Engineer: The target is a thioesterase family protein from Proteiniclasticum: MVYEHTKIVTEEDTAEAHGSGDLPVYATPALVALMEYASKELVKPGLSEGETTVGVKMDISHLKATVVGGAVRARAELLEMEGRRLHFRIEAYEGEMLIGEAIHDRVMVDAQRFMSKFSK

The starting nanobody is: DVQLVESGGGLVQPGGSLRLSCAYSGSTSRILFADWYRQAPGKERELVAGILLGKGDEADSTNYADSVKGRFTISRDSAKNTVYLQMNSLKPEDTAVYYCNAFFKRDGEFQSYWGQGTQVTVSS

The two are predicted to dock like this:
């Protein structure tokens, strides 16, 4: 199973805006967020009502910079499921150019029970 | 335990067709997703097609690699516990071992399984 999602890099997505760097280029944490979004949406149809997933591991390489206005496409691939754990490979592209890649794990949880631990 | 068995591979001329089958047996767990992967000699395993099985009257959702879009069709027959890959207009570059990968849910937990593979050879 694969899921793709594309976003246009905005000024708010830059490393400068995030405080993760000094340059107005796509922030690594913003790329991580896009990759997580693709992974979360990929598995959503397999979830029952009240179930969601939470990210527990992200091993990312941010290979190339993207400026504001660039289109970044994240492609998430579900590799394995076991128990409540889900294992993904994720690639990010600008056009045909690979700009990032990751290995990502998520865990399926009951949303209400999970949040009850934090006094909502 | 669930077992996946691929069949329907073989030798075919360019332009020909084959239908691969992935039969699943064992657990009564509900199948959620199924994928066909392929691996040519010396290359990495690649996703060819995927199907999200719709619940009840909901339609299935499908996706395809660009290299096979319009030529290959993934489908299923739940009464026979089988997922199919119809491969039309076959090309030499489609030569590979084809693997079924399927994802199941039972008692709020997931499991995934791989088949052993079936060889497809497209040769003039």
């Amino acid at each position: 199973m694969v899921y793709e999602h594309t976003k246009i890099v905005t000024e708010e997505d830059t490393a400068e805006a995030h405080g993760s760097g000094d340059l107005p280029v796509y922030a690594t944490p913003a790329l991580v967020a896009l990759m997580e979004y693709a992974s979360k949406e990929l598995v959503k149809p397999g979830l029952s009502e009240g179930e969601t997933t939470v990210g527990v591991k992200m091993d990312i390489s941010h290979l190339k910079a993207t400026v504001v206005g660039g289109a970044v496409r994240a492609r998430a691939e579900l590799l394995e499921m076991e128990g409540r754990r889900l294992h993904f490979r994720i690639e990010a592209y600008e056009g045909e150019m690979l700009i990032g890649e990751a290995i990502h794990d998520r865990v399926m949880v009951d949303a209400q029970r999970f949040m009850s631990k934090f006094s909502k | 335990d669930v077992q996946l068995v691929e069949s329907g591979g073989g030798l075919v001329q360019p332009g020909g067709s084959l239908r691969l089958s992935c039969a699943y047996s064992g657990s009564t767990s509900r199948i959620l997703f199924a994928d066909w992967y392929r691996q040519a000699p010396g290359k990495e395993r690649e996703l060819v097609a995927g199907i999200l099985l719709g619940k009840g009257d909901e339609a299935d959702s499908t996706n395809y690699a660009d290299s096979v879009k319009g030529r290959f069709t993934i489908s299923r027959d739940s009464a026979k516990n089988t997922v199919y890959l119809q491969m039309n207009s076959l090309k030499p570059e489609d030569t590979a071992v084809y693997y079924c990968n399927a994802f199941f849910k039972r008692d709020g937990e997931f499991q995934s399984y791989w088949g052993q593979g079936t060889q497809v050879t497209v040769s003039s």

Analyst: None of these binders has been made or assayed, so structures and outcomes alike are predictions.

Engineer: Numbering each chain sequentially, what do the binder replacements p.Leu53Pro in CDR2 and p.Lys105Arg in CDR3 do?

Analyst: The candidate ranks better and becomes the running best. Like lysine, Arg105 forms a salt bridge with target Glu51 and a hydrogen bond to the Gly46 backbone, though the bond to Ser48 goes. Position 53 has no stable contact either way, so the contacts leave the gain unexplained.

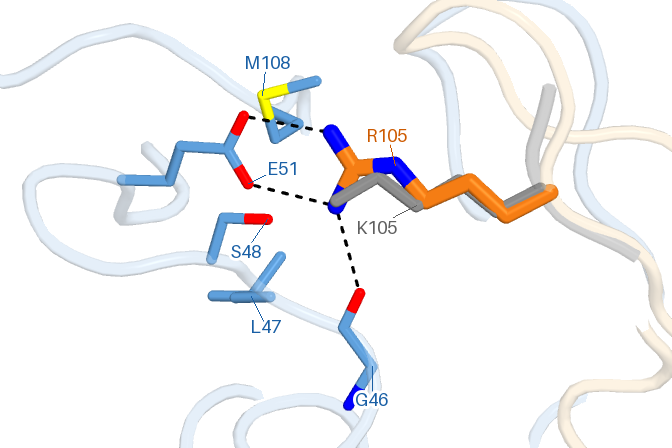
Replacement p.Lys105Arg, old side chain gray and new orange, with target Gly46, Ser48 and Glu51 in blue. These views use one predicted model apiece and draw its polar contacts as dashes; the text goes by what most predictions agree on, which may be fewer bonds.

Engineer: What about p.Ile51Val in CDR2 with p.Phe110His in CDR3?

Analyst: The predicted effect is strongly negative, and no reliable complex emerges. Ile51 only grazes target Met1, whereas Phe110 lies against target Met81, Gly83, Leu86 and Met108. Polar histidine may suit that greasy patch poorly, though neither replacement is isolated.

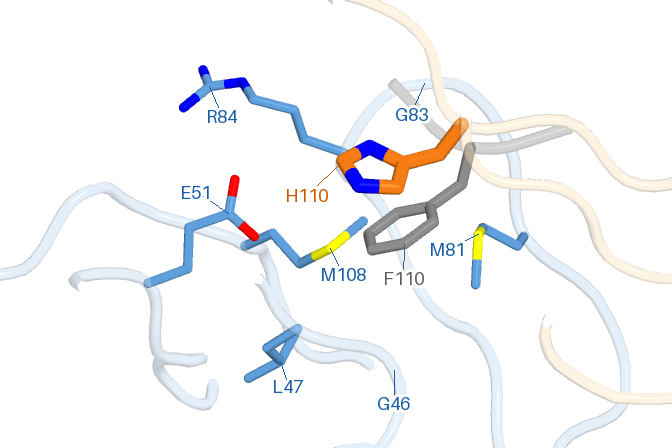
Replacement p.Phe110His near target Met81, Gly83 and Met108.

Engineer: And p.Leu32Tyr in CDR1 with p.Gly50Tyr in CDR2?

Analyst: They rank far worse. Glancing contacts become closer packing, Tyr32 on target Gly46 and Tyr50 on target Met1. However, binder Leu52 leaves target Pro45, and binder Phe110 leaves target Leu86. The added bulk may shift the binder's seating.

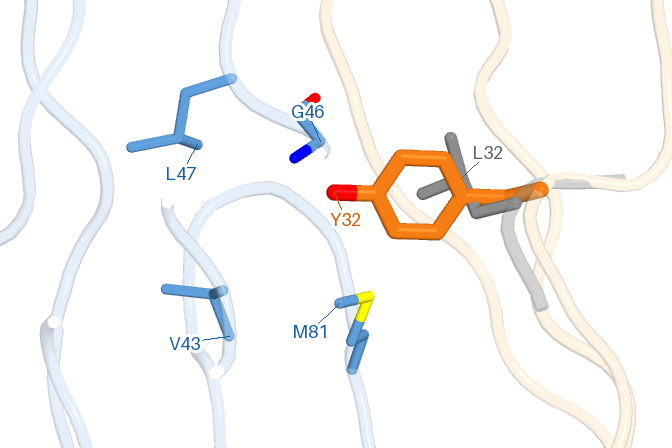
Replacement p.Leu32Tyr beside target Gly46 and Met81.

Engineer: How do p.Phe33Val, p.Ile51Val, p.Phe103Asn and p.Phe110Lys fare, spanning all three loops?

Analyst: They are predicted to be highly deleterious, with no dependable pose. In the running best, Phe33 covers target Met1 and Leu78, and Phe103 lies along target Leu78 to Met81. Removing these rings and that of Phe110 probably strips away much hydrophobic packing.

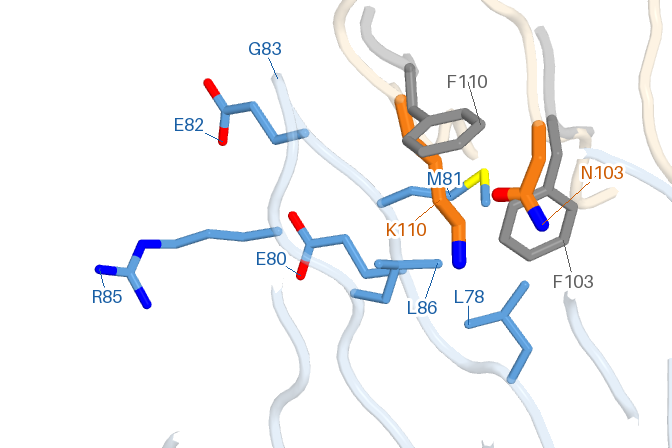
Replacements p.Phe110Lys and p.Phe103Asn, overlaid on the earlier pose, with target Leu78, Met81 and Leu86.

Engineer: What of p.Glu109Ser and p.Ser112Phe in CDR3?

Analyst: The pair is computed to be very unfavorable, and its placement is uncertain. Beforehand, Glu109 rests on target Gly83, and Ser112 pairs backbone to backbone with target Met81. A large ring might obstruct that close approach.

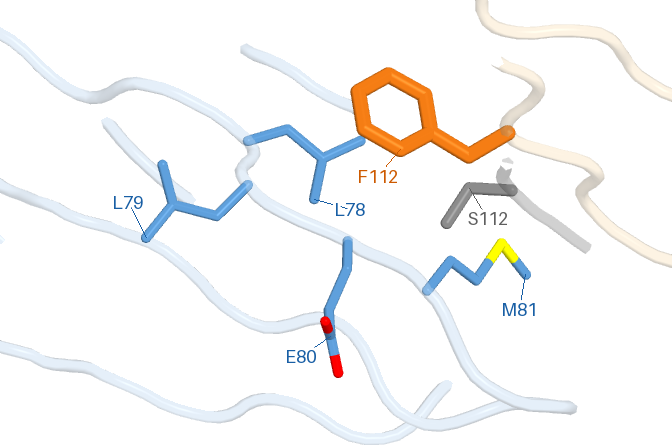
Replacement p.Ser112Phe by target Glu80 and Met81.

Engineer: Suppose the loops take p.Asp35Met, p.Leu52Ile, p.Asn101Asp and p.Phe103Ile?

Analyst: That is predicted to impair binding severely, leaving no trustworthy structure. Methionine cannot mimic Asp35's hydrogen bonding to the target Met1 backbone, isoleucine lacks Phe103's flat face, and Asp101 brings charge near target Leu79. Any of these could contribute.

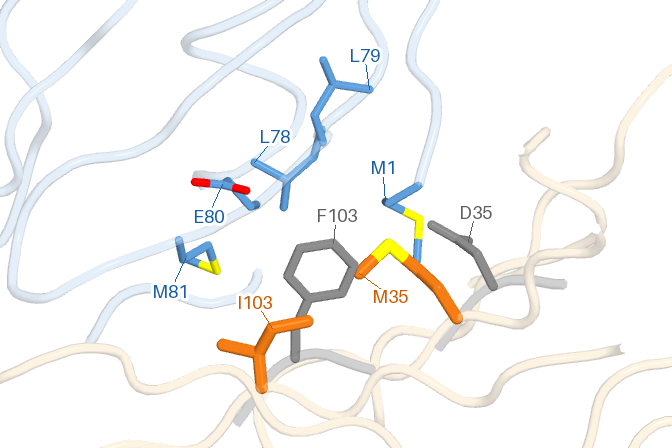
Replacements p.Phe103Ile and p.Asp35Met with target Met1 and Leu78 to Met81.

Engineer: What happens with p.Leu52Gln, p.Phe103Tyr and p.Ser112Thr?

Analyst: The predicted effect is positive, and all three carry forward. Tyr103 keeps the ring's packing and adds hydrogen bonds to the backbone of target Leu78 and Leu79. Thr112 retains the pairing with target Met81, and its backbone also bonds to Glu82. Gln52, like leucine, sits against target Met1 and Pro45. The new bonds may help, although binder Phe110 loses target Leu86.

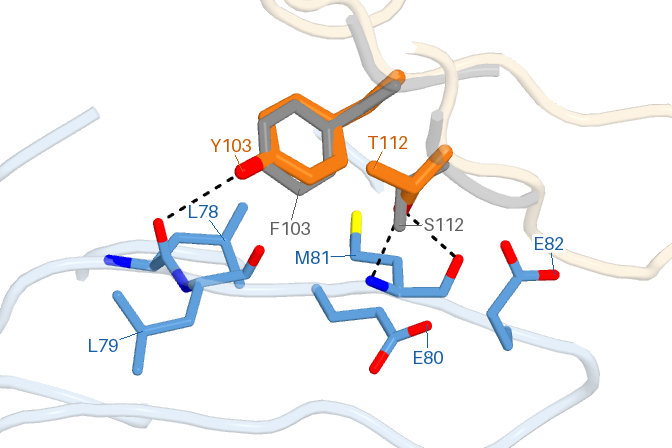
Replacements p.Phe103Tyr and p.Ser112Thr along target Leu78 to Glu82.

Engineer: And p.Ile51Leu, p.Glu109Gln and p.Phe110Tyr?

Analyst: This candidate ranks worse. Contacts at 51 and 109 are unchanged. Tyr110 gains a hydrogen bond to target Glu51 and keeps its backbone bond to Gly83, but stops packing against that glycine. Accommodating the hydroxyl may cost more than it returns.

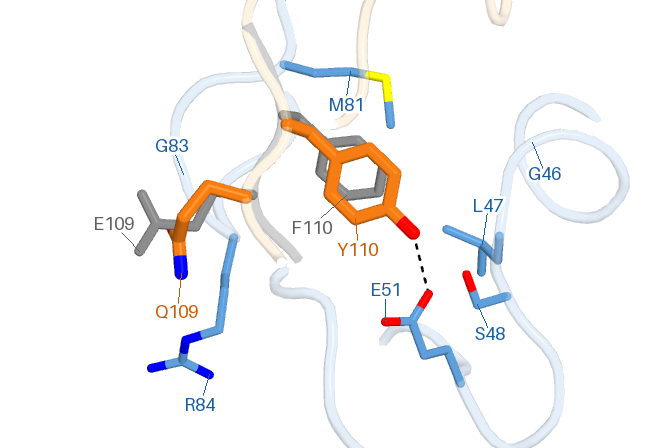
Replacements p.Phe110Tyr and p.Glu109Gln near target Glu51, Met81 and Gly83.

Engineer: How about p.Arg105Lys with p.Thr112Tyr?

Analyst: They are computed to be strongly unfavorable, with no credible pose. Arg105 had reached target Gly46, Glu51 and Met108, but lysine also bridges to Glu51 in the starting design. Suspicion therefore falls more on tyrosine crowding the backbone pairing at 112.

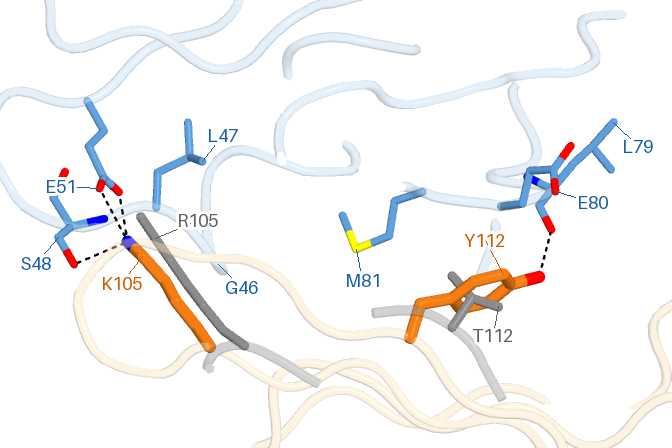
Replacements p.Arg105Lys and p.Thr112Tyr with target Glu51 and Met81.

Engineer: What comes of p.Tyr103His, p.Phe104Pro and p.Glu109Asp, all in CDR3?

Analyst: The predicted effect is sharply negative. His103 keeps target Leu78 and Met81 but loses Leu79, Glu80 and tyrosine's hydrogen bonds. Asp109 still meets target Gly83, while contacts outside CDR3 rearrange. Position 104 has no persistent contact, but proline could distort the loop's backbone.

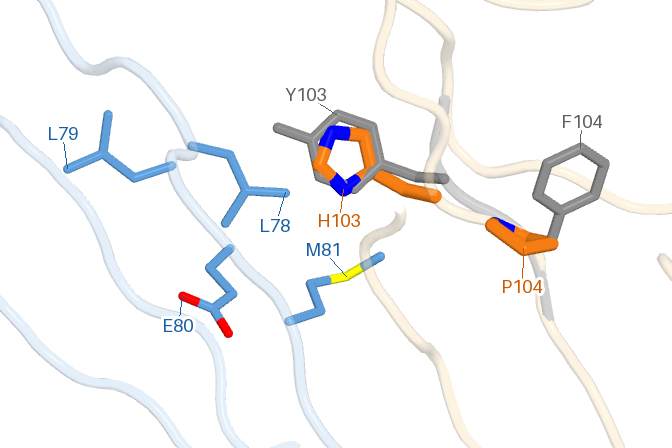
Replacements p.Tyr103His and p.Phe104Pro by target Leu78 to Met81.

Engineer: And p.Leu32Ile, p.Phe33Ile, p.Gly50Asp and p.Arg105Asn?

Analyst: They rank far worse, and the binder cannot be placed reliably. Phe33's ring had contacted target Met1, Leu78 and Met81. Neutral Asn105 cannot form the salt bridge to target Glu51, and Asp50 puts charge near target Met1. Their shares of the loss are unknown.

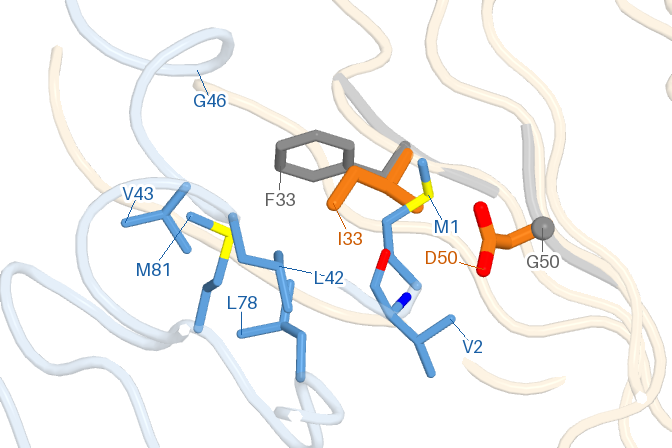
Replacements p.Phe33Ile and p.Gly50Asp, overlaid on the earlier pose, with target Met1, Leu78 and Met81.

Engineer: What do p.Gln52Gly and p.Tyr103Phe give?

Analyst: They are predicted to improve binding, and both join the running best. Phe103 keeps the packing without tyrosine's hydrogen bonds, so those look dispensable. Gly52 gives up target Pro45 and only brushes Met1, but binder Pro53 now meets Pro45, perhaps because glycine lets the loop resettle. Binder Leu32 and Phe110 gain target Met81 and Arg84, respectively.

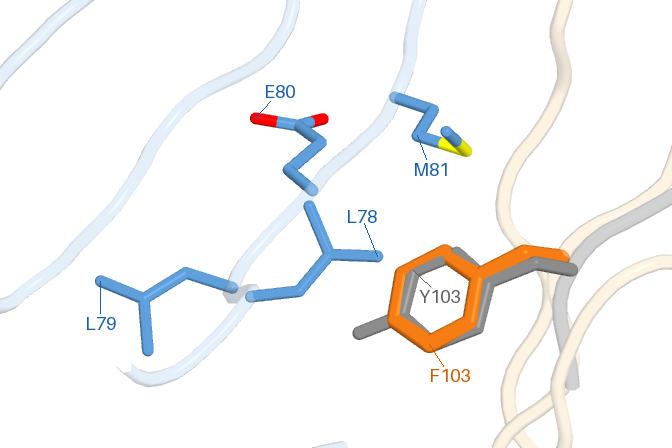
Replacement p.Tyr103Phe along target Leu78 to Met81.

Engineer: What about p.Asp35Tyr, p.Gly52Val and p.Thr112Ala?

Analyst: The set is predicted to be severely deleterious, with no convincing complex. Tyrosine may be too large where Asp35 bonds to target Met1, valine restricts the backbone at 52, and alanine trims a side chain that leaned on target Glu80.

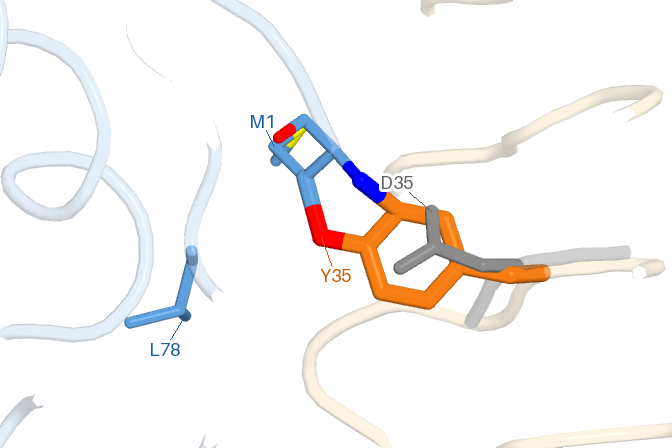
Replacement p.Asp35Tyr near target Met1 and Leu78.

Engineer: How do p.Thr28Gly and p.Ile31Leu in CDR1 fare with p.Lys55Arg in CDR2 and p.Glu109Asn?

Analyst: They are computed to be favorable, and all are kept. Lys55 had no lasting contact, whereas Arg55 lies against target Tyr3 and Pro45 and hydrogen bonds to the backbone of Glu41 and Leu42. Its broad guanidinium suits carbonyl oxygens, a plausible but unisolated source of the gain. Positions 28 and 31 stay off the interface, and 109 stays on target Gly83. Binder Leu32 loses target Gly46.

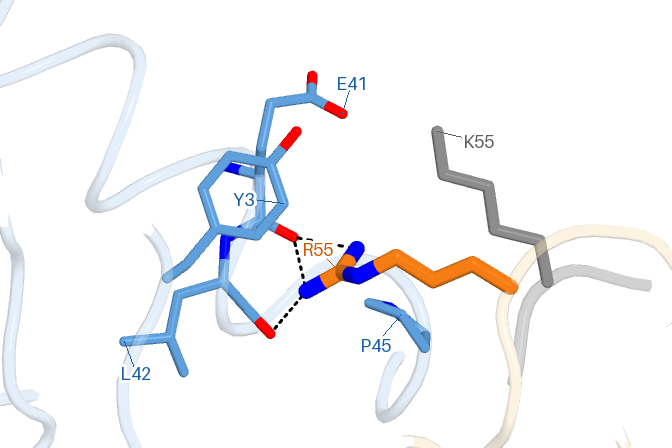
Replacement p.Lys55Arg with target Tyr3, Glu41, Leu42 and Pro45.

Engineer: And p.Phe103His with p.Asn109Ile?

Analyst: They are predicted to be neutral, so the running best stands. His103 again holds only target Leu78 and Met81, Ile109 keeps target Gly83, and binder Phe110 trades target Arg84 for Leu86. Histidine is tolerated here, suggesting that its earlier companions, Pro104 or Asp109, contributed to that drop.

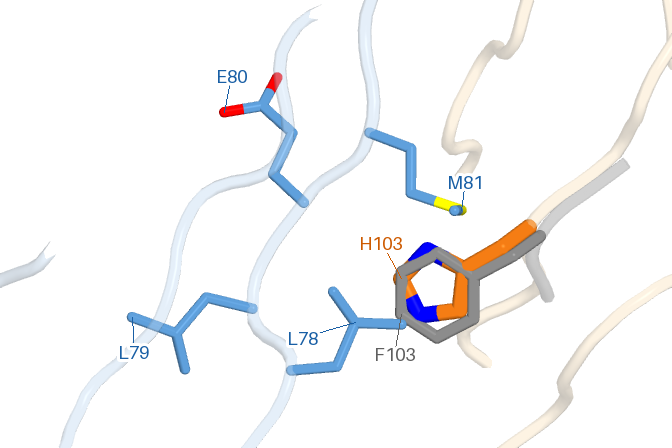
Replacement p.Phe103His beside target Leu78 to Met81.

Engineer: Which design is best overall?

Analyst: The one carrying p.Thr28Gly, p.Ile31Leu, p.Leu52Gly, p.Leu53Pro, p.Lys55Arg, p.Lys105Arg, p.Glu109Asn and p.Ser112Thr, which ranks far better than the start: DVQLVESGGGLVQPGGSLRLSCAYSGSGSRLLFADWYRQAPGKERELVAGIGPGRGDEADSTNYADSVKGRFTISRDSAKNTVYLQMNSLKPEDTAVYYCNAFFRRDGNFQTYWGQGTQVTVSS

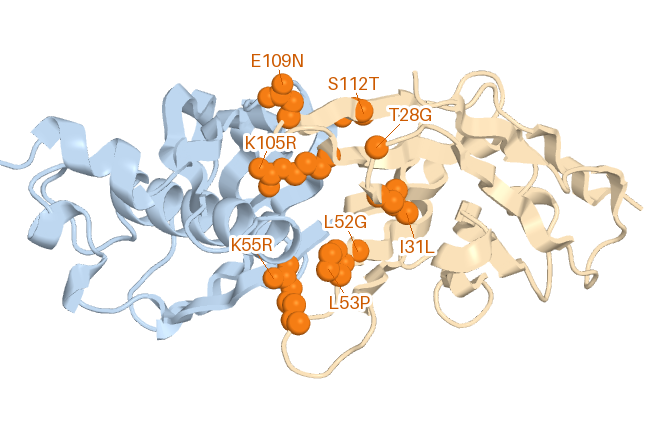
The final complex, target pale blue and binder pale orange, with changed side chains as orange spheres.

Engineer: What does this target want from a binder?

Analyst: The predictions favor phenylalanines at binder 33, 103 and 110 around target Met81, with 103 also accepting tyrosine and, in one setting, histidine. They favor serine or threonine at 112 for backbone pairing, Asp35 at target Met1, and a positive charge at 105 facing target Glu51. In CDR2, they favor Gly52, Pro53 and Arg55 by the target helix bearing Pro45. Binder 109 looks permissive.

They disfavor candidates with bulky rings at 32, 35, 50 or 112, polar groups at 110, proline at 104, or nonaromatic residues at 33 and 103. Because the replacements always come in groups, each of these preferences remains an inference.